User: The target is a YozE SAM-like domain-containing protein from Streptomyces.

Target sequence: MNDTADFTRWLKSHTDELNRLGSFARAVANDPHWPAAATVETYREYLEGRGAAPEVIDTLRQAWNEFQHQPHSH

Starting nanobody: EVQLVESGGGLVQPGGSLTLSCAASGFTISNHALAWYRQAPGKKRELVAFIEIDGAAYYMDSVKGRFTISRDNAKNSVYLQMNSLRAEDTAVYYCAAFFPDSWQWSWGQGTLVTVSS

Folding the sequences together gives this model.
Amino acid sequence: MNDTADFTRWLKSHTDELNRLGSFARAVANDPHWPAAATVETYREYLEGRGAAPEVIDTLRQAWNEFQHQPHSH
Amino acid sequence: EVQLVESGGGLVQPGGSLTLSCAASGFTISNHALAWYRQAPGKKRELVAFIEIDGAAYYMDSVKGRFTISRDNAKNSVYLQMNSLRAEDTAVYYCAAFFPDSWQWSWGQGTLVTVSS
């Protein structure tokens, strides 16, 4: 229902990583318009509306998938 | 045209200090997060320091206490003060700015820092 609030918090715990996830997390942490407590589809629509590259959309999808398979998502 | 131009790189002895500057043009930095990255020979690019729009700064563990990122909105510039330099700090240093409106980072060309005795 609102696993997406936990998703943003989970993302922000990765801001020190030197990979695509870390880069994505840092951008989220510094986007003042990043949607609060939203579905993954809302985040995808938001990013597409900003003109984010397809690689960014793929990263969102991968990050969401990783979040869903973590113990914290239970 | 959005541009970020790094300067201040050079050869410095271990234990020395160096200040890197990054001048922005084509936009005002006041509403953008800024970062310094570095890439050492044969290594992947890594985040060194990050400064949020509100001025909160974050550092990789190996540079914490030695490096300071700062922004000067009036000069449209971002800086990296590097103290107590070590050989492992040798790298090309890149300035970057995050653009939330297009959801992308813009990068400079880099400036080389060499720490050698």

Reply: Every structure and binding outcome here is a computed prediction, not a measurement.

User: The starting nanobody is the first template. Its F50, in CDR2, grazes target R26 and N30. After F50S, does it bind more or less avidly?

Reply: Apparently neither; predicted binding looks unchanged. Serine still brushes target R26, so the aromatic ring probably contributes little. The template stays, since only a mutant that improves on it replaces it.

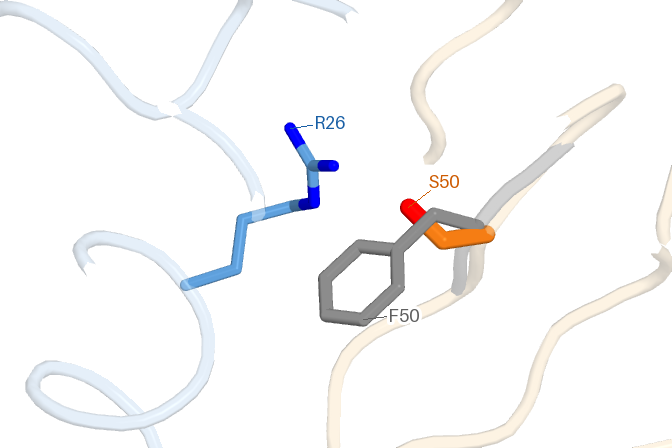
F50S near target R26, with the old binder laid onto the new pose, the old side chain gray, the new orange and target residues blue. Dashes in these pictures mark polar contacts in a single prediction; the text follows the consensus of the predictions, so the two can differ.

User: In CDR3, S102 skims target R50, G51 and A52. W103 nestles against target F24, A27, V28, W34, L47, R50 and V56, and hydrogen-bonds to D31. Evaluate S102Y+W103Y: better binder, worse binder, or equivalent?

Reply: A worse binder, by prediction, with no reliable placement on the target. Tyrosine may fill tryptophan's largely hydrophobic pocket poorly, though added bulk at 102 could also matter.

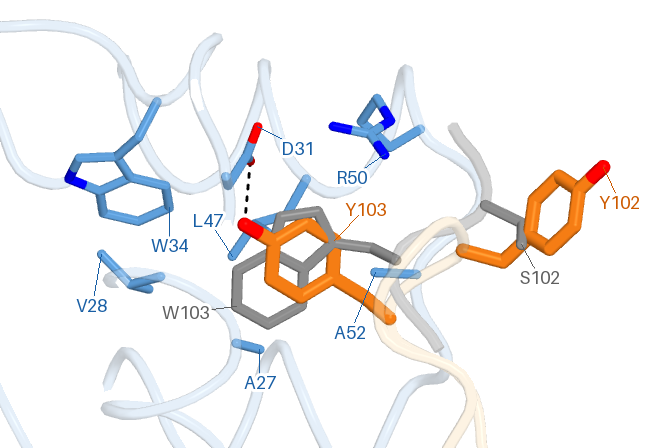
S102Y+W103Y with target residues including D31, W34 and R50.

User: Y58 in CDR2 has no steady contact, while P100 in CDR3 rests on target P32. Say what Y58K+P100G does to the interaction.

Reply: It loosens the modelled interaction and leaves the binding mode uncertain. Trading rigid proline for flexible glycine may unsettle CDR3, but the lysine's effect cannot be separated out.

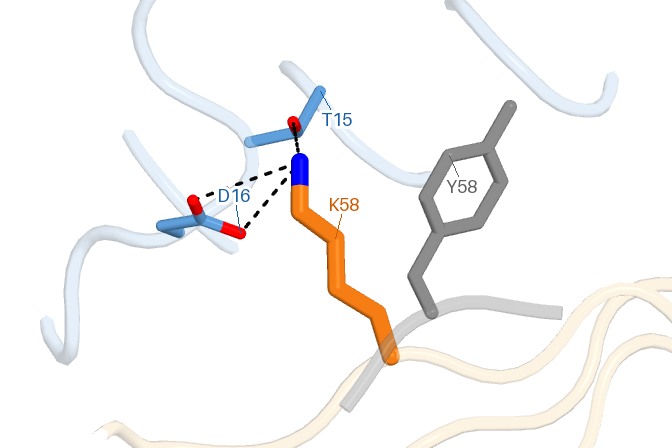
Y58K beside target T15 and D16.

User: In CDR3, D101 forms a salt bridge with target R50, and W103 occupies the pocket. Does D101W+W103H weaken the interaction?

Reply: Yes, it is predicted to, and no convincing complex emerges. The mutant gives up a charge pair and offers the pocket a smaller, more polar ring; either could be costly.

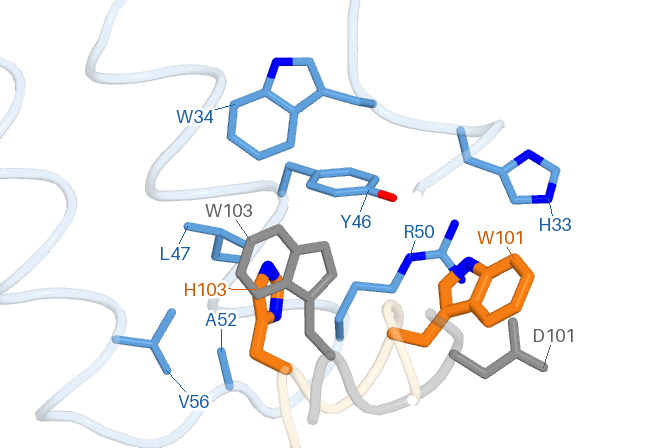
D101W+W103H laid onto the template's pose, near target W34, Y46, L47 and R50.

User: E52 in CDR2 lies against target N30. How does E52H change affinity?

Reply: It probably lowers it, as modelled. The new contacts are uncertain, but a bulky imidazole ring may fit badly against this target helix.

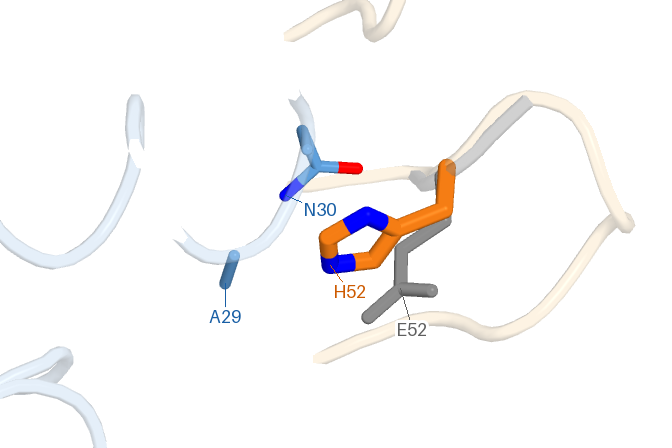
E52H laid onto the template's pose, beside target A29 and N30.

User: F98 in CDR3 presses on target A27. After F98L, does the nanobody bind more or less avidly?

Reply: Less avidly, the prediction suggests, with no clear docking position. Alanine's small side chain leaves a shallow surface that a flat ring may cover better than branched leucine.

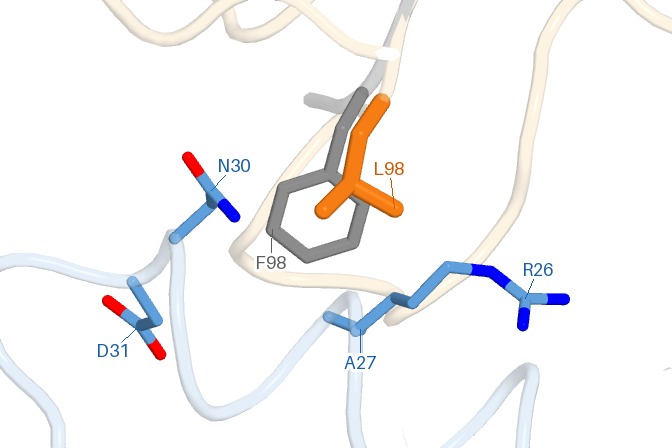
F98L laid onto the template's pose, with target R26, A27, N30 and D31.

User: W103 sits in the pocket, while W105, also in CDR3, just reaches target S23. Is W103F+W105F better, worse, or equivalent?

Reply: A worse predicted binder, without a dependable pose. Phenylalanine is smaller and cannot donate the hydrogen bond to target D31, a plausible cause, although both changes come together.

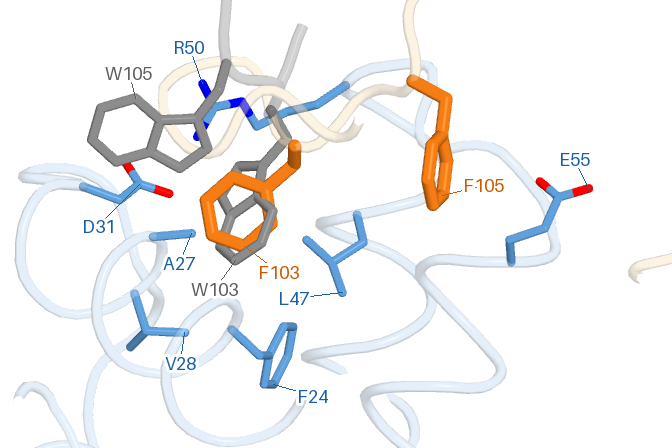
W103F+W105F with target residues including F24, V28, D31 and E55.

User: Say what W103Y alone does to the interaction, replacing the pocket tryptophan that bonds to target D31.

Reply: It loosens the predicted interaction, and the pose becomes unreliable. This isolates position 103. Tyrosine is aromatic and can donate a hydrogen bond, so the indole's size and donor geometry seem to matter.

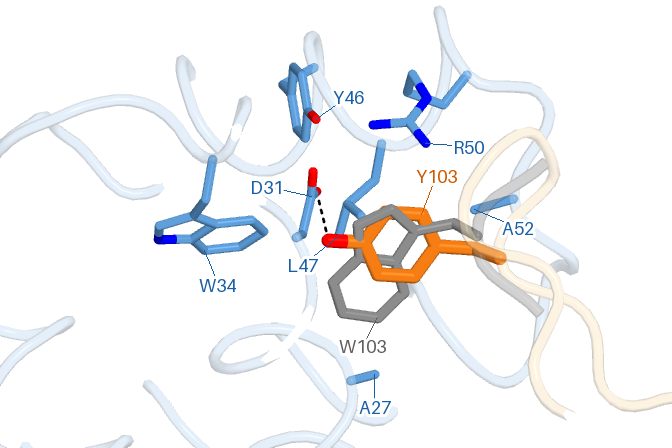
W103Y with target residues including A27, D31, W34 and Y46.

User: D101 pairs with target R50, and W103 lies between the target's helices. Does D101Q+W103F weaken the interaction?

Reply: Yes, the computed interaction weakens, with no well-defined complex. Neutral glutamine cannot keep the salt bridge, and phenylalanine probably underfills the pocket; their shares are unknown.

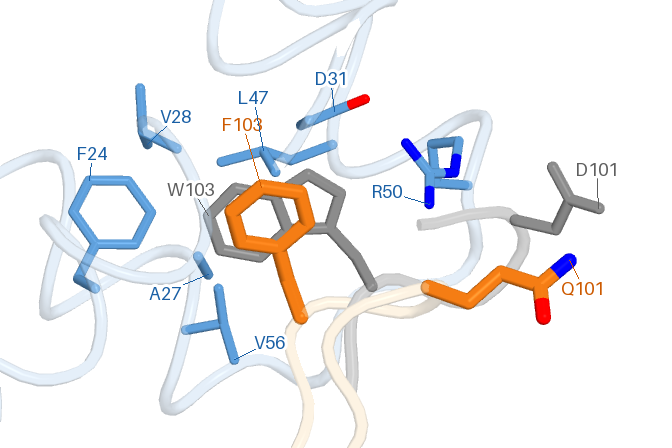
D101Q+W103F with target residues including F24, D31 and R50.

User: Neither A56 in CDR2 nor Q104 in CDR3 touches the target consistently. How does A56K+Q104R change affinity?

Reply: It raises predicted affinity, and this mutant becomes the template. R104 hydrogen-bonds to the backbone of target G51, binder Y58 settles against target T15, and K56 has no steady partner. Arginine's long reach and hydrogen-bond donors plausibly suit that exposed loop backbone, though this pair alone cannot assign credit.

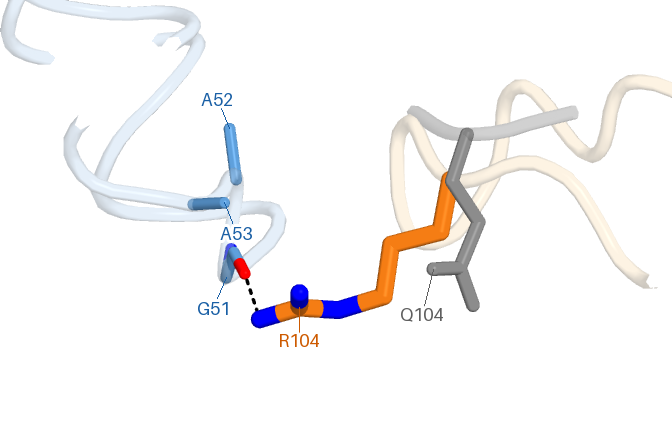
Q104R beside target G51, A52 and A53.

User: S102 in CDR3 lightly touches target R50, G51 and A52. After S102N, is binding more or less avid?

Reply: Apparently neither; modelled binding is about the same, so serine stays. Asparagine makes the same glancing contacts, suggesting that this position tolerates small polar residues.

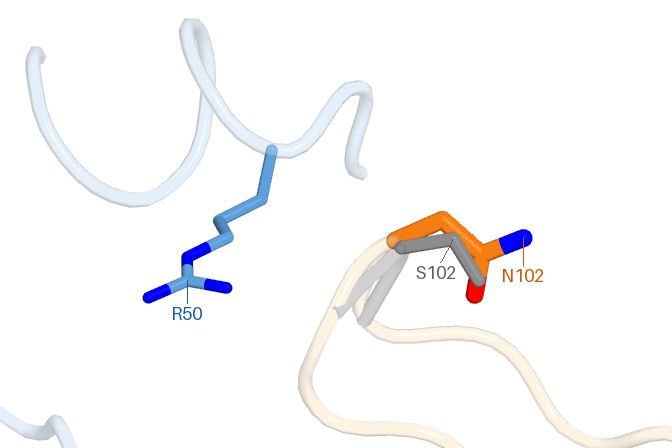
S102N beside target R50.

User: S102 has those same light contacts, and nearby W105 now has no steady ones. Evaluate S102T+W105N: better, worse, or equivalent?

Reply: A better binder in the prediction, and both changes enter the template. T102 skims the same target residues and N105 finds no lasting partner, so the contacts do not explain the gain.

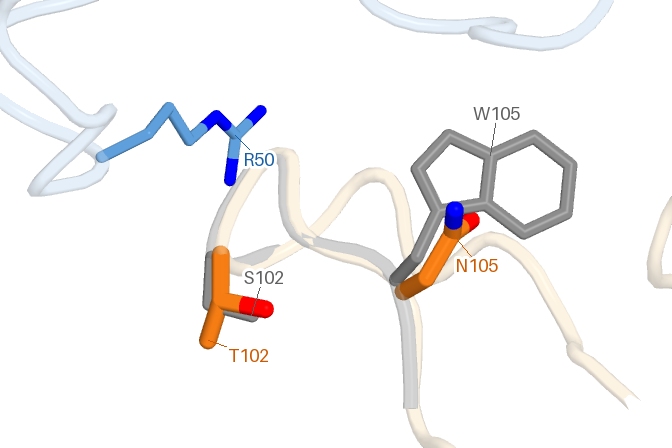
S102T+W105N with target R50.

User: In CDR3, P100 now rests on target D31 and P32, and W103's pocket includes target A52. Say what P100L+W103Y does to the interaction.

Reply: It greatly loosens the predicted interaction, leaving no trustworthy pose. W103Y is already unfavorable alone, and losing proline may also relax the loop that presents it.

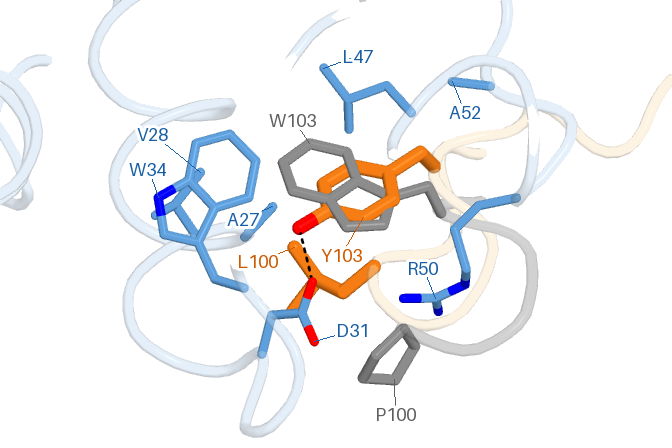
P100L+W103Y with target residues including V28, D31, W34 and A52.

User: Y58 in CDR2 now lies against target T15, D16 and R26, and P100 against target D31 and P32. Does Y58D+P100K weaken the interaction?

Reply: Yes, severely in the model, which cannot place the nanobody with confidence. Aspartate removes a ring and may repel target D16, while lysine sacrifices proline's rigidity. Either could contribute.

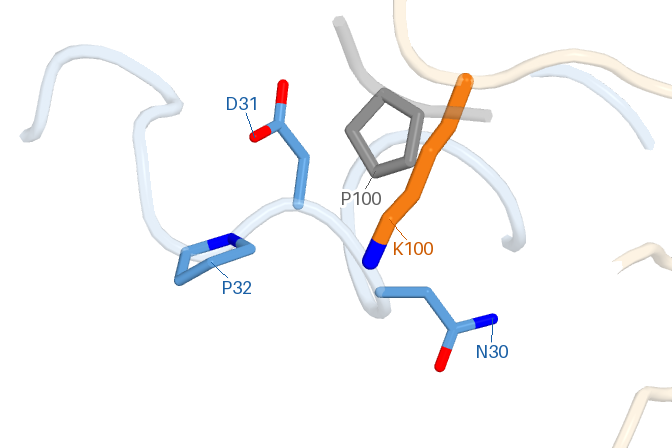
P100K near target N30, D31 and P32.

User: E52 in CDR2 only grazes target N30 in this template. How does E52D change affinity?

Reply: It is predicted to raise it greatly, and D52 joins the template. Aspartate still only grazes target N30, while binder R104 gains contact with target A53. The same charge on a shorter side chain may let the nanobody seat better, but the local contacts hardly explain so large a gain.

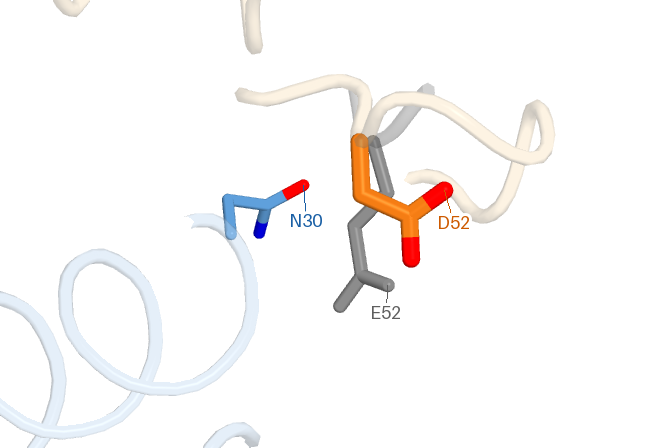
E52D beside target N30.

User: D101 in CDR3 still forms its salt bridge with target R50. After D101E, does the nanobody bind more or less avidly?

Reply: Neither, it seems; computed binding holds, and the template keeps D101. The longer glutamate only brushes target R50, so the salt bridge looks dispensable, at least while the negative charge remains.

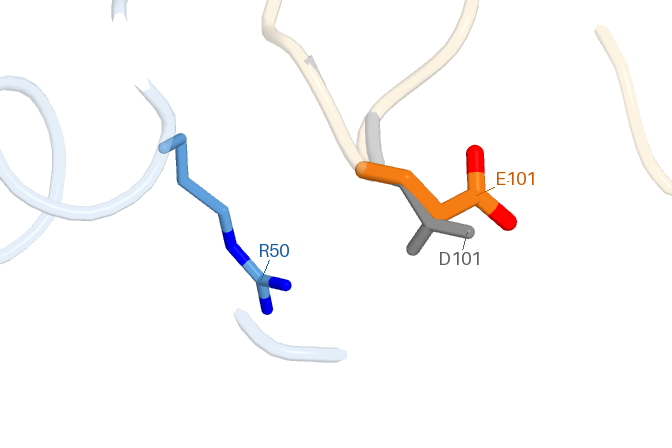
D101E beside target R50.

User: R104 in CDR3 bonds to the backbone of target G51 and leans on target A53. Evaluate R104E: better, worse, or equivalent?

Reply: A far worse predicted binder. E104 makes no steady contact, and binder W103 loses its contact with target A52. Glutamate cannot donate a hydrogen bond to a backbone carbonyl, which suggests that arginine holds this target loop close to the tryptophan.

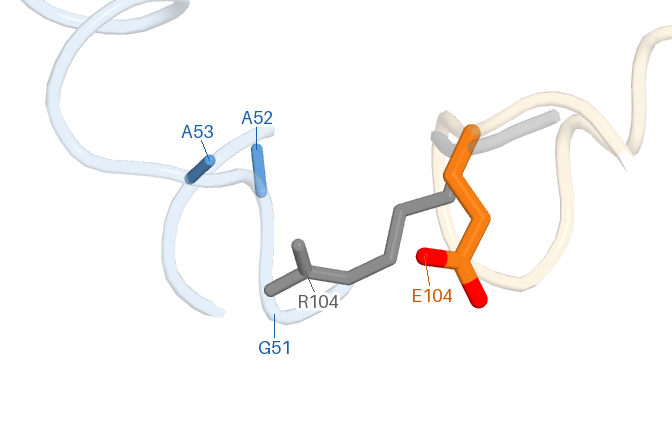
R104E beside target G51, A52 and A53.

User: In CDR3, F98 covers target A27 and D101 pairs with target R50. Say what F98Y+D101Q does to the interaction.

Reply: It loosens the modelled interaction sharply, with no credible bound arrangement. The added hydroxyl may be hard to accommodate against the helix, or the lost charge may matter; neither change is tested alone.

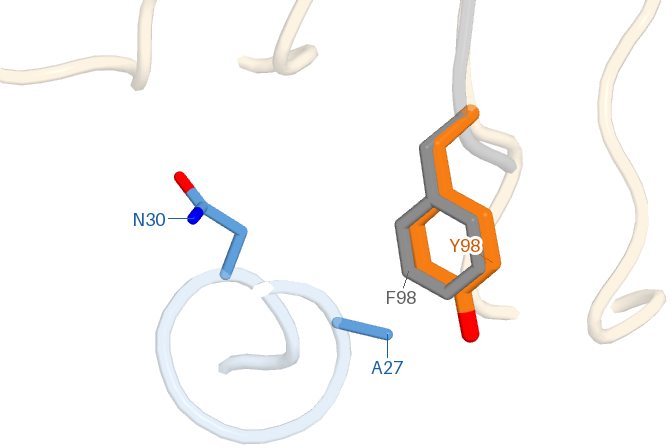
F98Y laid onto the template's pose, near target A27 and N30.

User: W103 fills the pocket and bonds to target D31, while R104 holds target G51 and A53. Does W103Y+R104A weaken the interaction?

Reply: Yes, the predicted loss is large, and the pose is unresolved. Tyrosine shrinks the pocket ring and alanine lacks arginine's reach, probably undermining two neighboring CDR3 anchors at once.

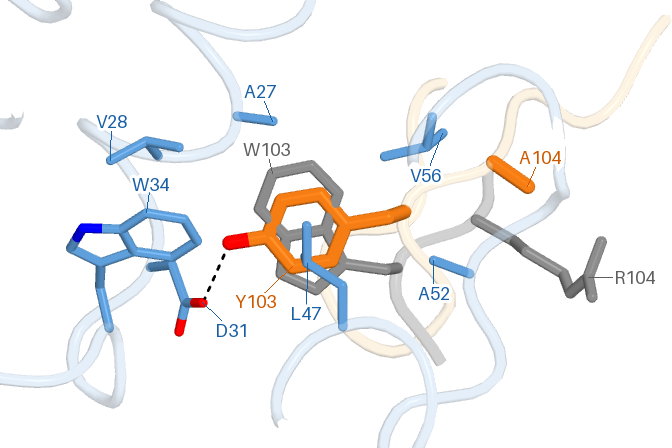
W103Y+R104A with target residues including D31, W34, A52 and V56.

User: Which design comes out best?

Reply: The template carrying E52D+A56K+S102T+Q104R+W105N. It is predicted to bind far better than the starting nanobody, with a confidently modelled interface.

Its sequence: EVQLVESGGGLVQPGGSLTLSCAASGFTISNHALAWYRQAPGKKRELVAFIDIDGKAYYMDSVKGRFTISRDNAKNSVYLQMNSLRAEDTAVYYCAAFFPDTWRNSWGQGTLVTVSS

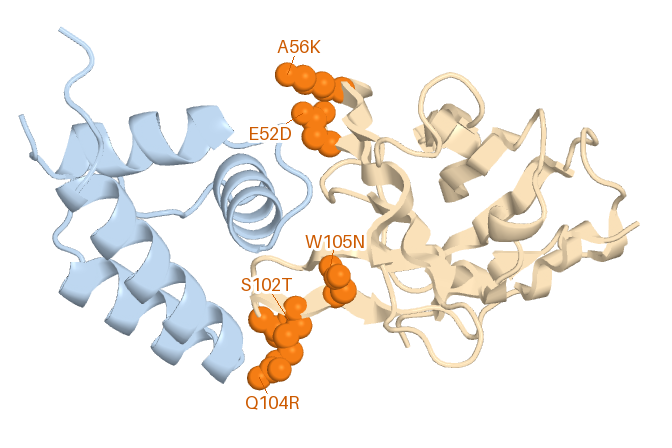
The final complex, with the target pale blue, the binder pale orange and the side chains that differ from the start as orange spheres.

User: What does this target want from a binder?

Reply: The predictions favor tryptophan at binder position 103, set among target F24, A27, V28, W34, L47, A52 and V56 and hydrogen-bonded to D31. They also favor arginine at 104 to reach the target's G51 to A53 loop, phenylalanine at 98 over target A27, and a short aspartate at 52 near target N30.

Binder Y58, P100 and an acidic residue at 101 look worth keeping, although the evidence for their loss comes from paired changes. T102 and N105 help as a pair for unclear reasons, and K56 has no demonstrated role of its own. Binder position 50 tolerates serine, 101 glutamate and 102 asparagine.

The predictions argue against histidine at 52, leucine at 98, glutamate at 104 and, most consistently, a smaller ring at 103.